Side-chain swaps in an antibody Fv against a Nocardioides protein

Target, an unannotated protein from Nocardioides sp., possibly a single domain of it: MNQDGAPILLVAEDDPDLLELLVAALRMTGHEVLAARDGMQALALLRSRPIDLAVLDVLMPRMTGLEVVREVRSDRSIDQPVLLMLSALCSRSDVRAGLIAGADDYLAKPFDLGELIDRVDVLLTERAVSVPSI

Starting Fv, numbered sequentially along each chain: VH: EVQLVESGGGLVRPGRSLRLSCTVSGFSLSKILISWVRQAPGKGLEWISFIRNKAVGSTKEYAASVKGRFTISRDDSKNIAYLQMNSLKTEDTAVYYCTRVIVVATNKKWQYITAVWGQGTTVTVSS VL: DIQMTQSPSSLSASVGDRVTITCRTSQDIYNALAWYQQKPGKAPKLLIFDAKLELTGVPSRFSGSGSGTVFTLTISSLQPEDFAAYYCQQTFTAQNTFGQGTRLEIK

A model of the two together, with the target as the first chain:
Amino acid sequence: MNQDGAPILLVAEDDPDLLELLVAALRMTGHEVLAARDGMQALALLRSRPIDLAVLDVLMPRMTGLEVVREVRSDRSIDQPVLLMLSALCSRSDVRAGLIAGADDYLAKPFDLGELIDRVDVLLTERAVSVPSI
Amino acid sequence: EVQLVESGGGLVRPGRSLRLSCTVSGFSLSKILISWVRQAPGKGLEWISFIRNKAVGSTKEYAASVKGRFTISRDDSKNIAYLQMNSLKTEDTAVYYCTRVIVVATNKKWQYITAVWGQGTTVTVSS
Amino acid sequence: DIQMTQSPSSLSASVGDRVTITCRTSQDIYNALAWYQQKPGKAPKLLIFDAKLELTGVPSRFSGSGSGTVFTLTISSLQPEDFAAYYCQQTFTAQNTFGQGTRLEIK
């Protein structure tokens, strides 16, 4: 969360103009939104910022969304975010691989912007209600 | 962002032909949709042509004002889109913009968002 | 073809004024409307899509509203850099029809 207590979102997408539209859509929900053009940028932000939810494209240059998920879930120094994957490759095996790697949810491309916003809101609500275990 | 740079504008006589080029950088043209929009001096914006990406067959659409005279095309290996303009008329005088269109869905409806504009190239059709 | 009727066609206003530009469509386009700003000698710039979603870098004084067949662009307190032409565009079909534009001029 940022200083105002609002959730911080990350969107990782290699298409720069689609990324801009996604950021605009998610910002209208009142959240701070950070942007990354590839998996390495995404991972760097996830390690340095208190991100509550990340929307990750599966296919990105340098580091795929799945590789980012694996790195985040194995890094004990990170407050674990909600991880929502975006993929044009929505075969059952691709969805299963993402969930096994530690993703929380999946959304197929092309996706509805309203569906993305609703899914993010649901996932953030579920995170806020969850009691941290010790 | 994707960058679009138009070229090939100039002064031509009526009835002649001219080919405009749109050079795309910052992303692969093969994954993007291109539209041409023109603006006559002192006038508003007029959509004139659209070409889809290769994955869906590079299908094309034209405004009635240019259909049969103009041809949109793409060469994805060169990252260049084209507008071939034949049988030019004085009313074709305009700044021609190459644009990138992004297709998204909202409320289960497809939308065609003109996200990026080139700086334009001027075509003057005059005797 | 979806017809787009924009009003007013021109408007004189002062810095600090509140301005509203209206776009009407010949059929229901749900939220499929975009707004563009064009400064003299420049290409248009996308401000708003899906009727009300603002791009990064668009000042908060700009807002879009409406759905169906009537849409508005509001500038809540005009700044000197806002004097430009404004266009609406339907985004419902690939034939992205534009409104005829509104020239916003300094008084």

All structures here are predicted, and the binding outcomes are computed from them rather than measured.

Round 1. Heavy T106S + light L53I is predicted to improve binding. In CDR-L2, light L53 rests against target A25 and M28, and isoleucine keeps both while adding A24. Its branch lies closer to the backbone, which may suit this helical patch of small and nonpolar side chains. In CDR-H3, the smaller heavy S106 gives up threonine's packing against target L113 and only grazes D112 and L113. Light F49 also loses target A24 and L113. Neither swap can take the credit alone, and both enter the parent sequence.

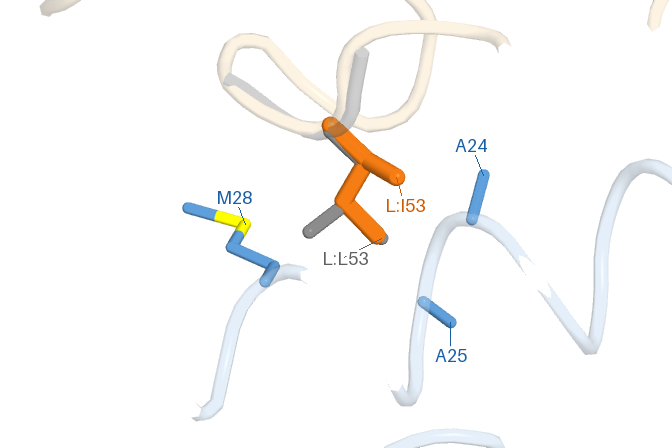
Light L53I beside target A24, A25 and M28, with the old side chain in gray, the new one in orange and target residues in blue. Throughout, dashed lines are the polar contacts of just the one model drawn; the text goes by what most predictions agree on, which may be fewer bonds.

Round 2. With heavy I102K + heavy S106I, predicted affinity falls. Heavy I102, in CDR-H3, lies against target D17, L18 and L21. Lysine keeps the leucines and forms a salt bridge with D15, but loses D17, while heavy I106 restores packing against target L113. A charge beside nonpolar leucines may cost more in lost hydration than the salt bridge repays, though the swap at 106 could also be responsible. The parent sequence stands.

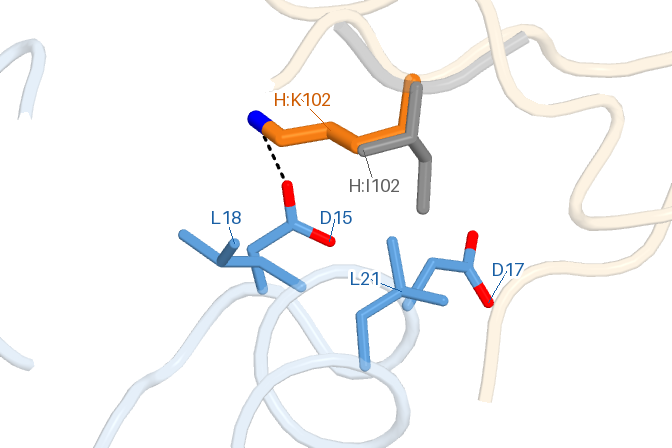
Heavy I102K with target D15, D17, L18 and L21.

Round 3. Heavy A105M is predicted to bind more tightly. Alanine and methionine at this CDR-H3 position both contact target D112 and make a backbone-to-backbone hydrogen bond with L113. The longer, flexible side chain may cover more of the target loop, but the contacts are unchanged and do not explain the gain. Heavy M105 joins the parent sequence.

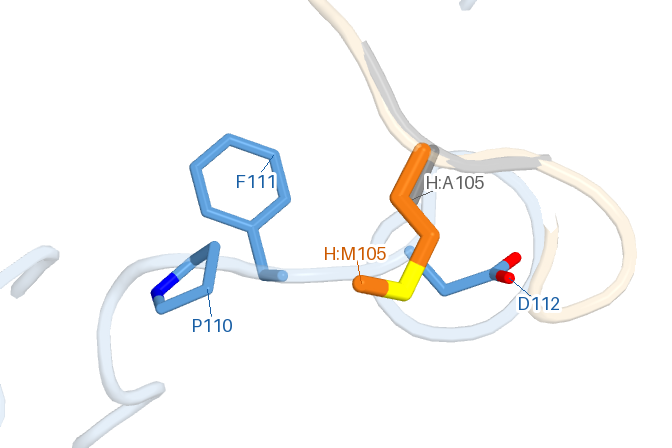
Heavy A105M next to target P110, F111 and D112.

Round 4. Heavy R100H + light F49L is predicted to be strongly deleterious. In the parent sequence, heavy R100 of CDR-H3 forms salt bridges with target D15 and D17, and the framework residue light F49 leans on target L21. The variant cannot be placed reliably on the target, so its contacts are unknown. Histidine is shorter than arginine and mostly uncharged at neutral pH, and leucine lacks phenylalanine's broad ring. Either loss could matter, and both swaps are dropped.

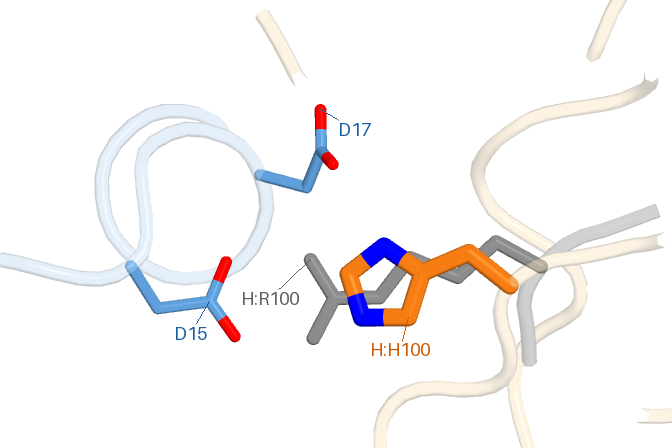
Heavy R100H with target D15 and D17.

Round 5. Heavy S28P is predicted to be neutral. Neither serine nor proline at this CDR-H1 position makes lasting contact with the target. Proline restricts the backbone, but the loop seems to tolerate it without benefit. The parent sequence keeps serine.

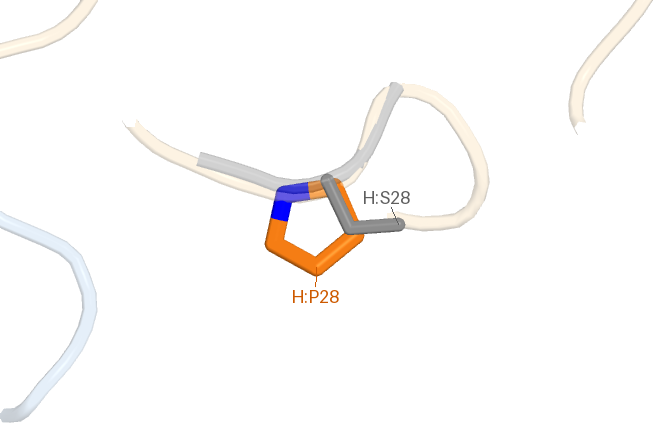
Heavy S28P, with no target residue near enough to be drawn.

Round 6. Predicted affinity stays about level with light E54L. Glutamate and leucine at this CDR-L2 position both just brush target A24. Trading a charge for a nonpolar group probably matters little when so little of the side chain meets the target. The swap is not kept.

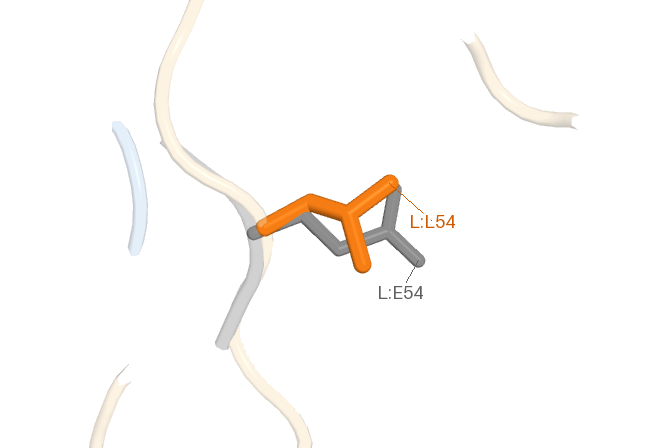
Light E54L, with no target residue within drawing range.

Round 7. Heavy N107H + heavy V116H is predicted to impair binding. In CDR-H3, position 107 hydrogen-bonds to target D112 through its backbone with either side chain. Heavy V116 sits against target D17, and histidine adds a hydrogen bond to that contact. Heavy V2, S106 and A115 also gain contacts with target P16, L113 and D17, respectively. These additions do not account for the decline. A bulky ring could be awkward at either site, and the parent sequence is retained.

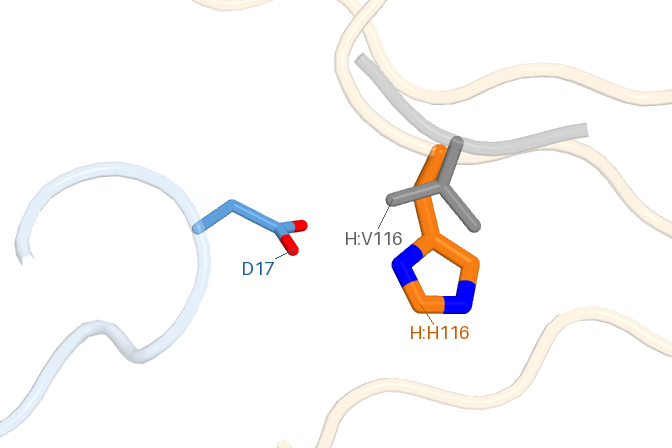
Heavy V116H beside target D17.

Round 8. For light F49M + light L55N, predicted affinity falls sharply. Methionine keeps the contact of light F49 with target L21. In CDR-L2, light L55 lies along target E20, whereas the polar asparagine leaves it and only skims A24. Light T56 moves its hydrogen bond from target R27 to E20. Heavy I102 and I113 both lose target L21, although heavy V104 picks it up. This suggests that the two light residues help seat both chains against the helix, with their separate roles unresolved. Neither swap is carried forward.

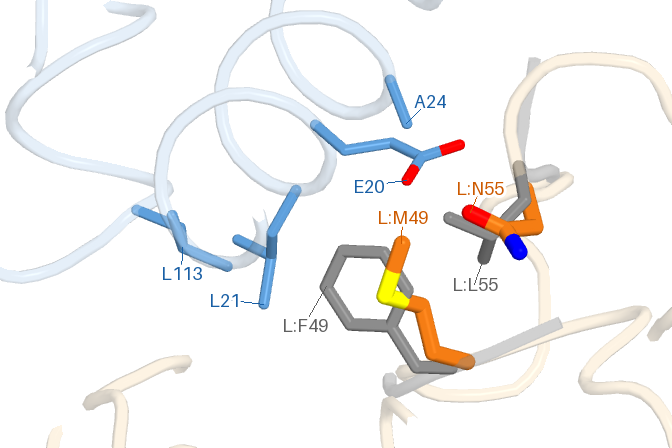
Light F49M + light L55N with target E20, L21, A24 and L113.

Round 9. Heavy V104I + heavy M105S is predicted to leave binding about the same. Heavy V104 in CDR-H3 only grazes target L18, L21 and L113, while the larger isoleucine settles against L113. Serine at 105 keeps methionine's contact with target D112 and its backbone bond to L113, and adds a hydrogen bond to D112. Heavy S106 gains a backbone bond to target D112 too. These gains may offset whatever methionine provides, but the pair does not separate the effects. The parent sequence is unchanged.

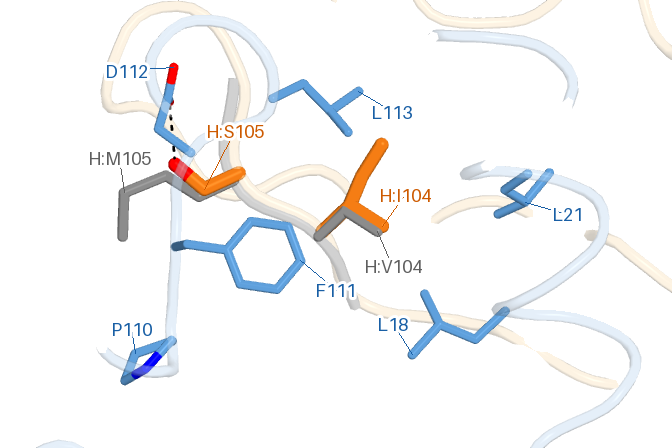
Heavy V104I + heavy M105S among target L18, L21, P110, F111, D112 and L113.

Round 10. Light F49H + light I53L is predicted to bind much more weakly. Histidine still meets target L21 and adds a hydrogen bond to its backbone. Returning light 53 to leucine keeps target A25 and M28 but gives up A24. A smaller, polar ring may be a poor cover for the nonpolar L21, even with the new bond, and the reversion may contribute as well. Light F49 and I53 stay.

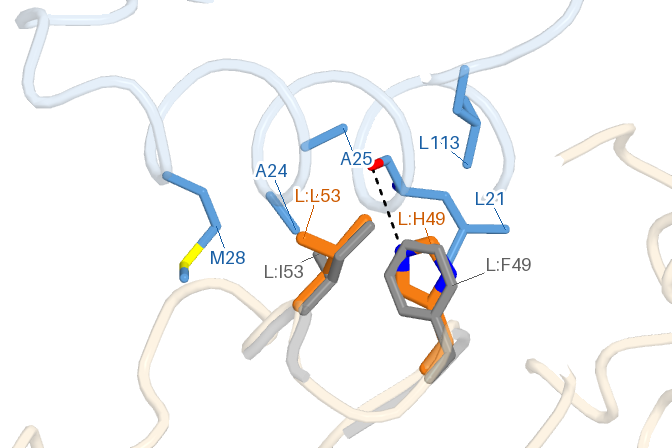
Light F49H + light I53L with target L21, A24, A25, M28 and L113.

Round 11. Light F49V + light K52S is predicted to be deleterious. Valine scarcely reaches target L21, which phenylalanine contacts well. Light 52, in CDR-L2, is only in glancing contact with target M28 as either lysine or serine. Heavy I102 loses target L18 and heavy I113 loses L21, while heavy V104 gains L21. The missing ring is the likelier cause, since every variant lacking it has a weaker prediction, though each carries a second swap. Both swaps are set aside.

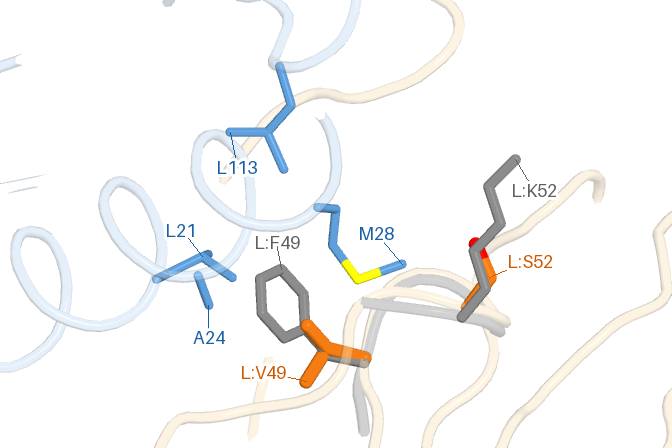
Light F49V + light K52S near target L21, A24, M28 and L113.

Round 12. Heavy K108G leaves predicted affinity essentially unchanged. This CDR-H3 residue bonds to target D112 through its backbone, which glycine can also do, and heavy V104 gains contact with target L113. Despite the nearby aspartate, the lysine's charge appears to add little. The parent sequence keeps K108.

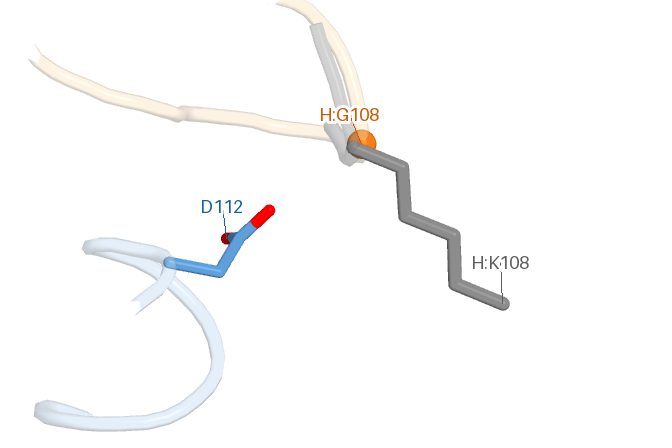
Heavy K108G next to target D112.

Round 13. Heavy R100E + heavy I102F is predicted to impair binding severely. No dependable arrangement of the complex emerges, so the explanation rests on the old contacts. Glutamate puts a negative charge where arginine pairs with target D15 and D17, which should turn attraction into repulsion. Phenylalanine may also crowd the space that isoleucine fills against target D17, L18 and L21. Neither swap is adopted.

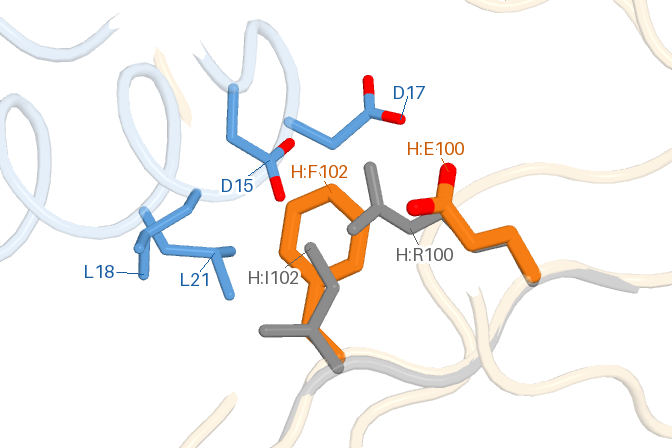
Heavy R100E + heavy I102F, laid onto the earlier design's pose, with target D15, D17, L18 and L21.

Round 14. The swap heavy R100K is predicted to be neutral. Lysine reproduces arginine's salt bridges with target D15 and D17. Nearby, heavy K31 gains a salt bridge with target D14, and heavy V2 shifts from D17 to P16. Together with the histidine and glutamate variants, this suggests that the site needs a long, positively charged side chain rather than arginine specifically. The parent sequence retains R100.

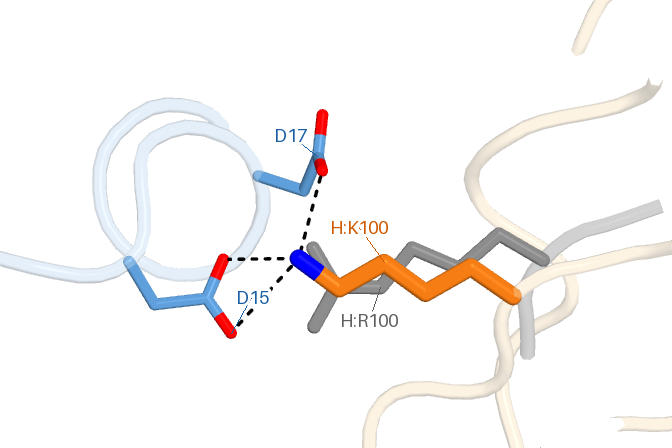
Heavy R100K with target D15 and D17.

The best design overall comes from round 3 and carries heavy A105M + heavy T106S + light L53I. It has a confidently modelled interface and is predicted to bind far more tightly than the starting Fv.

Final sequence: VH: EVQLVESGGGLVRPGRSLRLSCTVSGFSLSKILISWVRQAPGKGLEWISFIRNKAVGSTKEYAASVKGRFTISRDDSKNIAYLQMNSLKTEDTAVYYCTRVIVVMSNKKWQYITAVWGQGTTVTVSS VL: DIQMTQSPSSLSASVGDRVTITCRTSQDIYNALAWYQQKPGKAPKLLIFDAKIELTGVPSRFSGSGSGTVFTLTISSLQPEDFAAYYCQQTFTAQNTFGQGTRLEIK

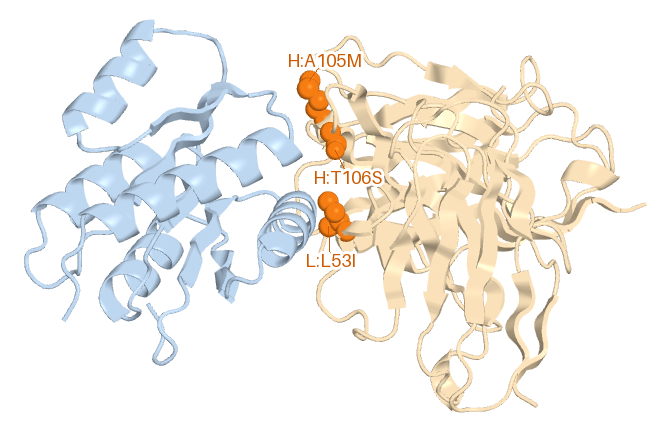
The final complex, with the target in pale blue, the binder in pale orange and side chains that differ from the start as orange spheres.

Against this target, the predictions favor a long cation, arginine or lysine, at heavy 100 to pair with target D15 and D17. Along the target helix they favor nonpolar cover: heavy I102 at L18 and L21, heavy I113 and the ring of light F49 at L21, light L55 along E20, and light I53 across A24, A25 and M28. At the edges, heavy F27 meets target D14 to P16, heavy W110 meets P110, and light T56 bonds to R27, though none of these is varied.

Target D112 and L113 are held largely through the backbone of heavy 105, 107 and 108. Methionine is favored over alanine at 105, while the side chain at 108 seems dispensable. Swaps at the peripheral heavy 28 and light 54 offer no predicted gain.

On the evidence of paired swaps, the predictions argue against removing the charge at heavy 100, replacing light F49, putting a charge or a ring at heavy 102, or making light 55 polar. They also give little reason to trade a well-fitted nonpolar side chain for an extra hydrogen bond or salt bridge.